# Fitting a minibinder to a START-like domain

A protein surface that mixes oily and charged side chains poses a chemical dilemma. Covering its hydrophobic groups is favorable, but stripping water from the charges beside them is costly unless the binder offers polar partners. Here a 64-residue minibinder faces such a surface on a START-like domain-containing protein from Bacteroidales.

Target sequence: MNKEKYIIEYSLNNVSPSVLWTYVGTVNGLADWFADTVTADGKEYTFFWNKMPQTAHQIGYRSGVFIRFRWDEEDVDTKSYFEFRINVIELTGDVILEITDYAYPDEKRDSIDLWNRQISSLRQRLGA

Starting binder: MSLLFRAAAFLLDALREGIMSPEEVLSRFAARLERWVRRNPNGDSEAAEILNRFKRRVEEIASQ

Structure prediction before any mutation:
Amino acid sequence: MNKEKYIIEYSLNNVSPSVLWTYVGTVNGLADWFADTVTADGKEYTFFWNKMPQTAHQIGYRSGVFIRFRWDEEDVDTKSYFEFRINVIELTGDVILEITDYAYPDEKRDSIDLWNRQISSLRQRLGA
Amino acid sequence: MSLLFRAAAFLLDALREGIMSPEEVLSRFAARLERWVRRNPNGDSEAAEILNRFKRRVEEIASQ
Repeated sequence: MNKEKYIIEYSLNNVSPSVLWTYVGTVNGLADWFADTVTADGKEYTFFWNKMPQTAHQIGYRSGVFIRFRWDEEDVDTKSYFEFRINVIELTGDVILEITDYAYPDEKRDSIDLWNRQISSLRQRLGA
Repeated sequence: MSLLFRAAAFLLDALREGIMSPEEVLSRFAARLERWVRRNPNGDSEAAEILNRFKRRVEEIASQ
């Protein structure tokens, strides 16, 4: 059974795109909401939850726009990744955080629920 | 694997806040771990350690 790609959009309209980038595109920012601790050595990232390390490789990056990761424990034949992308709507100035992820069909709802909880933490950090 | 560990963190937070009982937290984590094991060829060998680590964290929080 293959993982399915899904995309979630979160509107963060009272947030500067540059400030949002400091939380989603940097080691220290990700450690404020996404994981308990984050370390990086080049493109090799280690995320800690409850002192348990999970390693990922940064596979895409454009400063201020997006950062993309692949978990090292994923099957190398899969195309799975997760991504944080900042979109700004030109006409309104609305700031959208777009999360791309992959999940098995029977875990997709749980995965979305977890993103919602993690993004709730991010909103609290941002005052949004 | 990351979904499993991210879920663990939020279940333990729910336990700390008194939103979930130790029994419900363990049940939800075990269900997620079982799904992970079915999908990972080497999962059986890791599952016991992962579950024991989680159980220890639950016990530590419940005793506070």

All structures and binding outcomes described here come from computation, and none has been measured. Each round makes substitutions in the incumbent, the best design so far. The first incumbent is the starting binder, which has no reliably predicted position on the target. Residues belong to the binder unless marked as the target's.

## Round 1

What do A8N in helix 1, W36R and R39H in helix 2, and R53Q in helix 3 do together?

Result: Predicted affinity stays about the same. The binder cannot be placed reliably before or after, so there are no contacts to interpret. The starting design remains the incumbent.

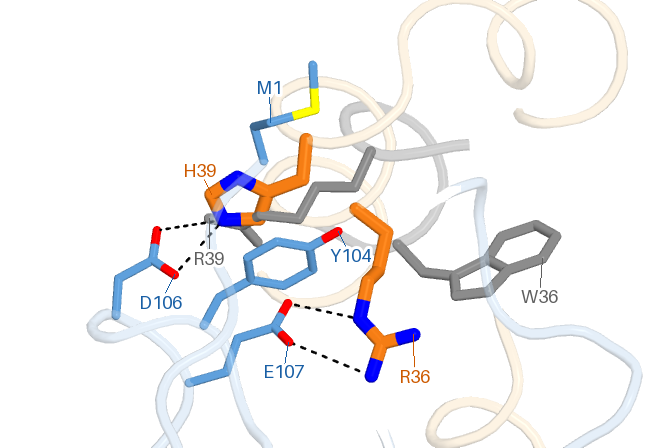
R39H and W36R are shown with target Y104, D106 and E107, with old side chains in gray, new ones in orange and target residues in blue. These views use one predicted model apiece and draw its polar contacts as dashes; the text follows the consensus of the predictions, so the two can differ.

## Round 2

What follows from L3I in the opening loop, with R6K, A7S and F10S in helix 1?

Result: The modelled interaction is essentially unchanged. Two conservative swaps and two small polar serines leave the binding geometry uncertain, and none is kept.

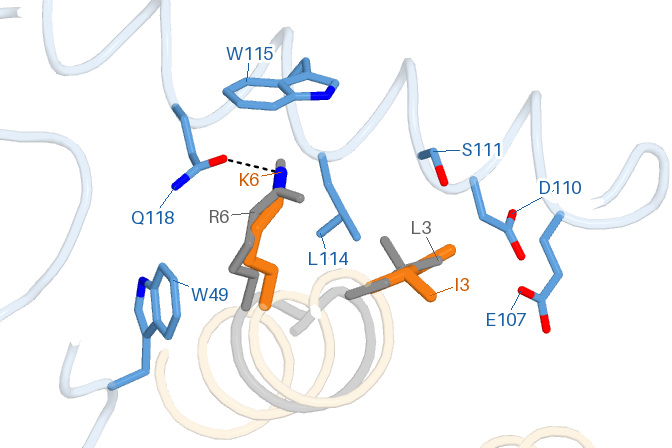
R6K and L3I appear with target W49, L114, W115 and Q118.

## Round 3

How does the binder respond to S2N in the opening loop and A7M, A8G and A9L in helix 1?

Result: Predicted affinity holds roughly level. Redistributing bulk along this run of alanines produces no dependable placement, so the incumbent stands.

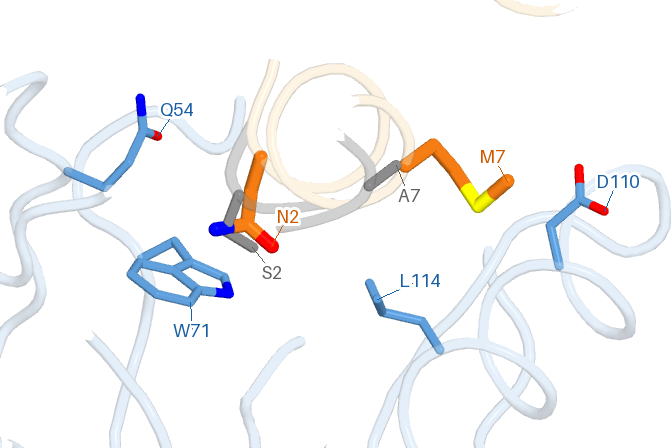
S2N and A7M are drawn with target Q54, W71, D110 and L114.

## Round 4

What about S2A and L3Q in the opening loop, plus F5H in helix 1?

Result: There is no appreciable change in predicted affinity. Where the binder sits is still unresolved, and these substitutions are set aside.

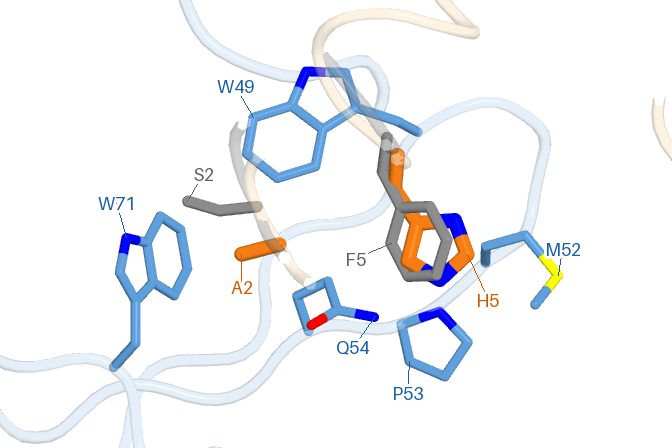
F5H and S2A are shown with target M52, Q54 and W71.

## Round 5

What happens with L3Q in the opening loop, A7F and L11Y in helix 1, and R57Q in helix 3?

Result: Predicted affinity rises, and this design becomes the incumbent. The binder now has a defined position. Q3 rests against target W71, the F7 ring lies across target D110, S111 and L114, and Y11 hydrogen-bonds to target D110. Q57 makes no consistent contact.

The rings plausibly supply surface to bury, while the tyrosine hydroxyl suits a carboxylate. No substitution can be credited individually, though round 4 shows that L3Q does not always suffice.

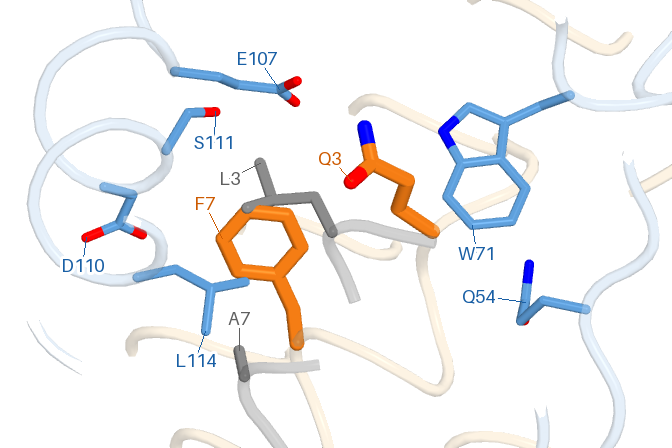
L3Q and A7F appear with target W71, D110, S111 and L114.

## Round 6

What is the effect of R6M in helix 1 with R38N in helix 2?

Result: The modelled interaction gets weaker, and the incumbent stays. R6 lies against target F34, W49, L114 and W115 and hydrogen-bonds to target Q118. Methionine retains only the packing with target W49 and L114. Position 38 has no stable contact either way, so the likelier cause is losing arginine's reach and hydrogen-bonding tip.

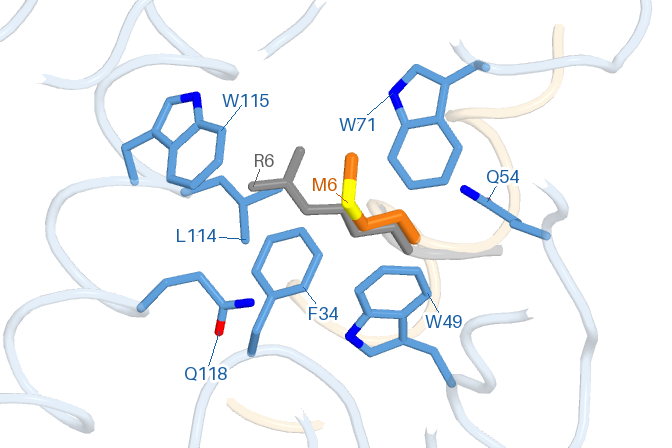
R6M is drawn with target F34, W49, L114, W115 and Q118.

## Round 7

How do Q3M in the opening loop and F7R in helix 1 fare?

Result: Predicted affinity falls, and both are discarded. In the incumbent, Q3 meets target W71 and F7 covers target D110, S111 and L114, but the variant has no trustworthy placement. Arginine may be a poor replacement for the ring even beside an acid, although Q3M could share responsibility.

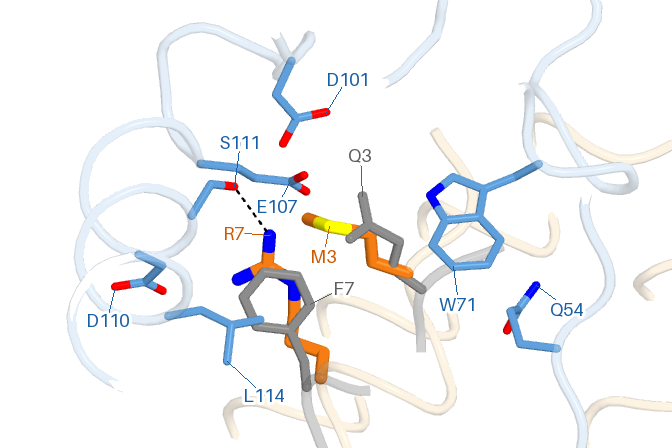
F7R and Q3M are shown with target W71, D110, S111 and L114.

## Round 8

What does F5H, in helix 1, do alone?

Result: The modelled interaction gets stronger, and H5 joins the incumbent. Like phenylalanine, histidine sits against target M52 and Q54, with a backbone hydrogen bond to the latter. Elsewhere, Q57 gains a hydrogen bond to target N50.

The unchanged local contacts do not explain the gain, though a smaller, more polar ring may suit the neighboring glutamine. F5H brings no visible benefit in round 4, perhaps because that binder has no settled position.

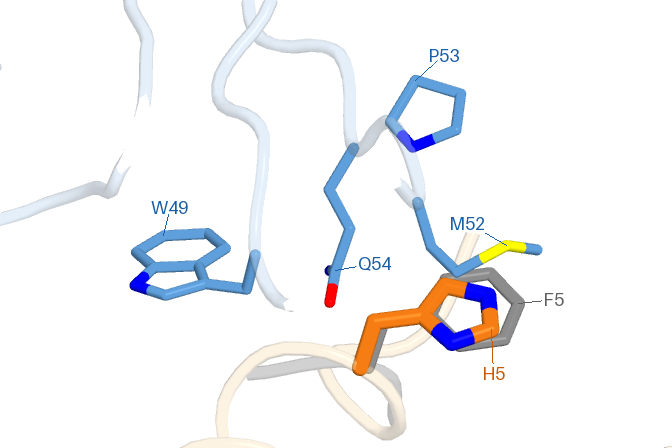
F5H appears with target W49, M52, P53 and Q54.

## Round 9

What comes of pairing L4P and A14L in helix 1?

Result: Predicted affinity rises sharply, and both are carried forward. A14 only grazes target R117, whereas the longer leucine packs against it. P4 brushes target Q54, as L4 does, and also target E73. F10 and Y11 gain packing with target D110. Meanwhile, salt bridges from R32 to target D110 and R39 to target D106 disappear, as does the Q57 hydrogen bond to target N50.

Leucine may bury the target arginine's hydrocarbon stem, and proline often suits the start of a helix, but their contributions cannot be separated.

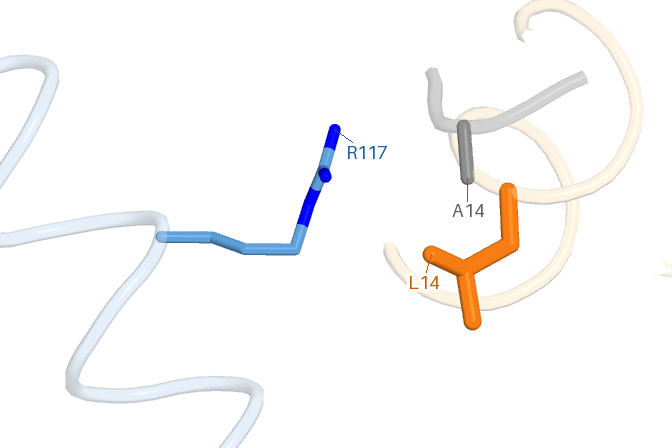
A14L is drawn with target R117.

## Round 10

What does M1R do at the binder's N terminus?

Result: Predicted affinity drops, so methionine stays. M1 lies against target E73 and E74, while arginine only skims target E73. Despite the complementary charge, no salt bridge appears, which suggests that packing is given up without compensation.

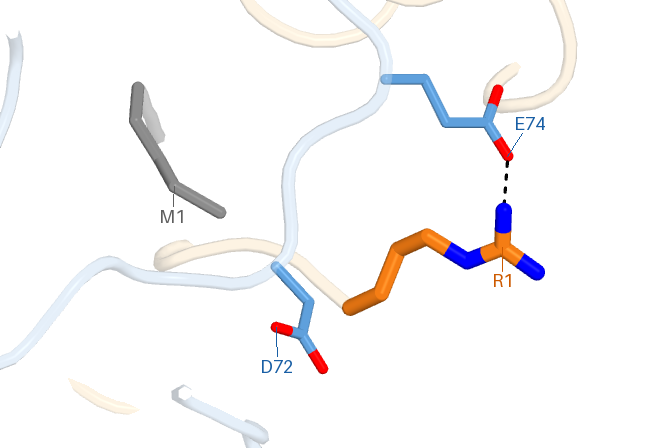
M1R is shown with target D72 and E74, with the old binder overlaid on the new pose.

## Round 11

How do S2G in the opening loop, E17D in helix 1 and I50L in helix 3 affect the design?

Result: The modelled interaction strengthens, and all three enter the incumbent. G2 lightly touches target E74, where serine has no lasting contact. D17 preserves the salt bridge to target R117 with a shorter side chain, position 50 stays off the interface, and F10 loses its packing with target D110. These contacts offer no clear reason for the gain.

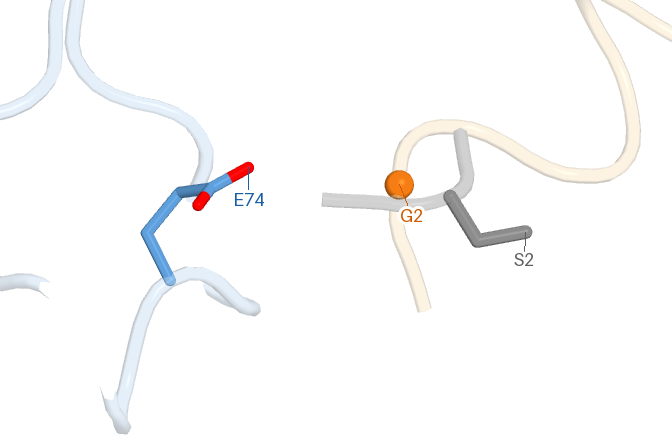
S2G appears with target E74.

## Round 12

What happens when M1Y at the terminus accompanies F10R and L12T in helix 1 and R53T in helix 3?

Result: Predicted affinity falls steeply, and the incumbent is retained. F10 covers target D113, L114 and R117, whereas R10 meets target W49 and L114 and hydrogen-bonds to target Q118. The binder shifts, gaining some packing elsewhere, but Q3 loses its packing and hydrogen bond with target W71, and H5 its backbone hydrogen bond to target Q54. T53 gives up the contact with target M52, while positions 1 and 12 remain marginal.

An arginine may be unwelcome beside target R117, but F10R is not tested alone.

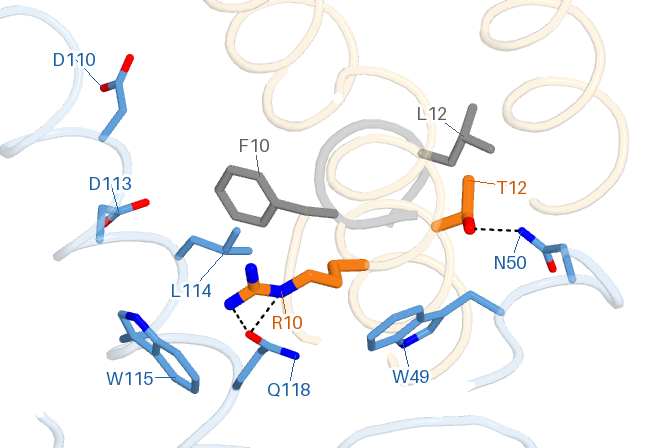
F10R and L12T are drawn with target W49, N50, L114 and Q118.

## Round 13

Where do R28K in helix 2 and N40V in the following loop lead?

Result: The modelled interaction weakens, and neither is kept. Lysine maintains the salt bridge to target D110 and adds packing there. R35 gains packing with target Y104 and a salt bridge to target D106, while R39 loses its bridge to target E107.

This mixed exchange leaves the outcome unexplained. Position 40 makes no regular target contact, but valine might fit the loop less well than asparagine.

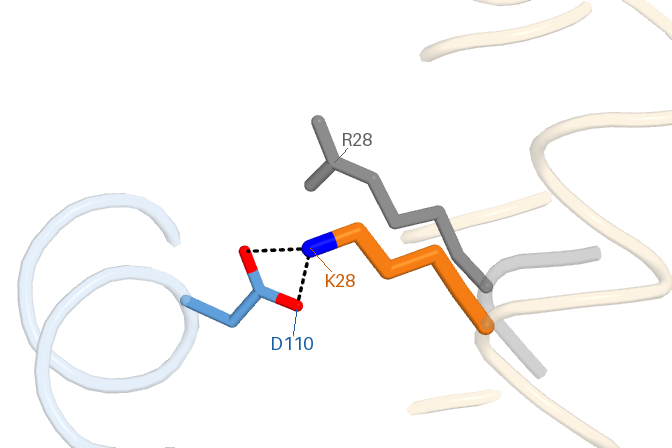
R28K is shown with target D110.

## Round 14

What about F10Y in helix 1, R32F and E34D in helix 2, and R53E in helix 3?

Result: Predicted affinity declines, leaving the incumbent in place. Y10 keeps the partners of F10, and position 34 remains out of contact. F32 touches target E107 but cannot replace arginine's salt bridge, and E53 loses the packing with target M52. Also gone are hydrogen bonds from Q3 to target W71 and R39 to target Y104, and Y11's packing with target D110. A more negative binder may suit this acidic site less well.

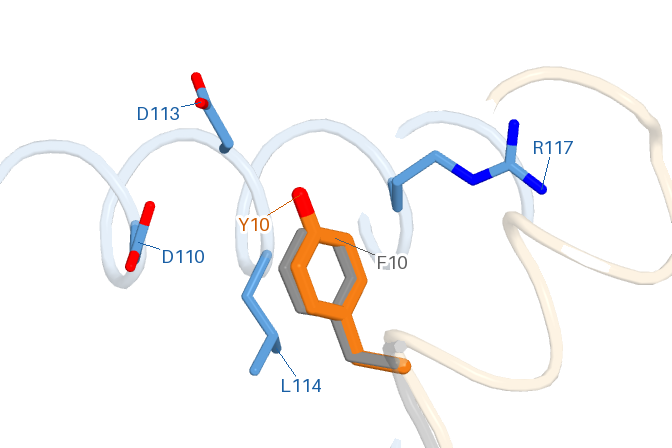
F10Y appears with target D110, D113, L114 and R117.

## Round 15

What do H5R, F7A and F10M in helix 1 do alongside R39F in helix 2?

Result: The modelled interaction gets much weaker, and the variant is dropped. It can no longer be positioned with confidence. In the incumbent, H5 meets target M52 and Q54, F7 and F10 share target L114, and R39 engages target Y104 and E107. Removing three rings and a charge together probably strips away too much support.

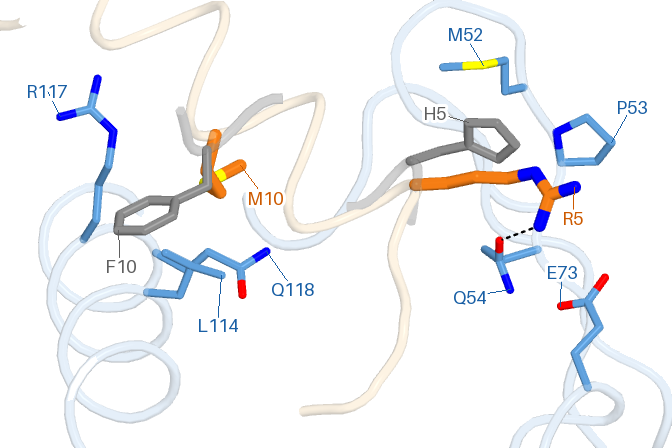
H5R and F10M are drawn with target M52, Q54, L114 and R117.

## Round 16

How does the design respond to G2K in the opening loop and L12K in helix 1?

Result: There is a large fall in predicted affinity, and neither lysine is adopted. G2 and L12 only graze the target. K2 packs against target W71 and E74 and makes a backbone hydrogen bond to target Q54, while K12 hydrogen-bonds to target N50. However, Q3 loses its hydrogen bond to target W71, and Y11 its packing with target D110. The new contacts may not repay those losses and the cost of partly burying charges.

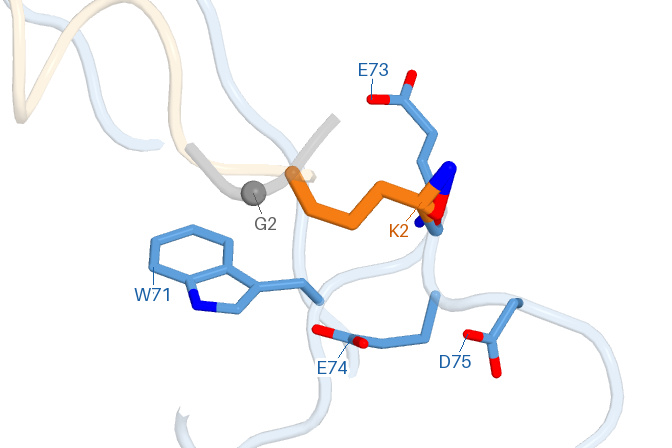
G2K is shown with target W71, E73, E74 and D75.

## Round 17

What follows from Q3M in the opening loop with R35Y in helix 2?

Result: The modelled interaction becomes far weaker, so the incumbent stands. M3 touches target Q54 and W71 but lacks glutamine's hydrogen bond. Y35 still packs against target E107, trading the salt bridge for a hydrogen bond to target D106. H5's backbone bond to target Q54 and R39's bridge to target E107 also vanish. Packing seems a poor substitute for these polar links, though neither substitution is isolated.

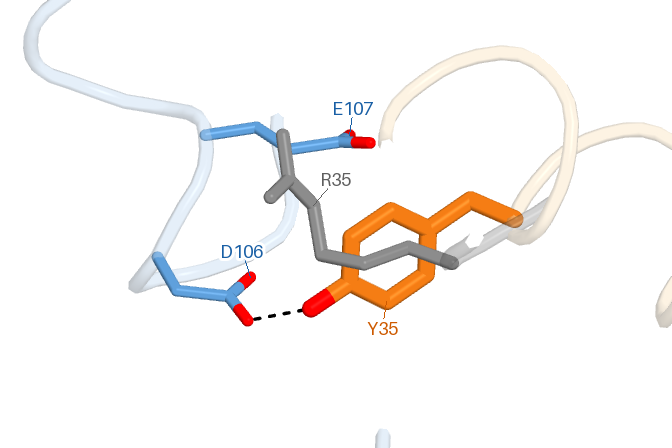
R35Y appears with target D106 and E107.

## Which design comes out best?

The incumbent from round 11 is best overall, with a confidently modelled interface and far higher predicted affinity than the start. It carries S2G, L3Q, L4P, F5H, A7F, L11Y, A14L, E17D, I50L and R57Q.

Final binder: MGQPHRFAAFYLDLLRDGIMSPEEVLSRFAARLERWVRRNPNGDSEAAELLNRFKRQVEEIASQ

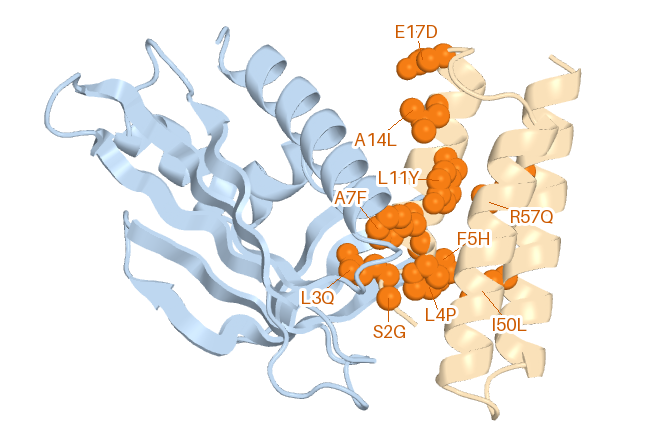
The final complex shows the target in pale blue and the binder in pale orange, with side chains that differ from the start as orange spheres.

## What does this target want from a binder?

The predictions favor a first helix that lays large side chains along the target helix from D110 to R117: phenylalanines at 7 and 10, a hydrogen-bonding tyrosine at 11 and leucine at 14. Arginine at 6 adds both packing among the target's aromatics and a polar tip for target Q118. Near the N terminus, they favor glutamine at 3 for target W71, proline at 4, and histidine at 5 for target M52 and Q54.

Around this core, the favored design pairs charges. D17 meets target R117, R28 meets target D110, and R32, R35 and R39 gather around target E107.

The predictions disfavor designs that replace the rings at 7 or 10 with non-aromatic side chains, put methionine at 3 or 6, or remove the acid-facing arginines of helix 2. Extra positive charge is no general remedy, since variants adding it at 1, 2, 5, 7, 10 or 12 all lose predicted affinity. Only F5H and M1R are tested alone, so the other preferences are inferences from grouped substitutions and modelled contacts.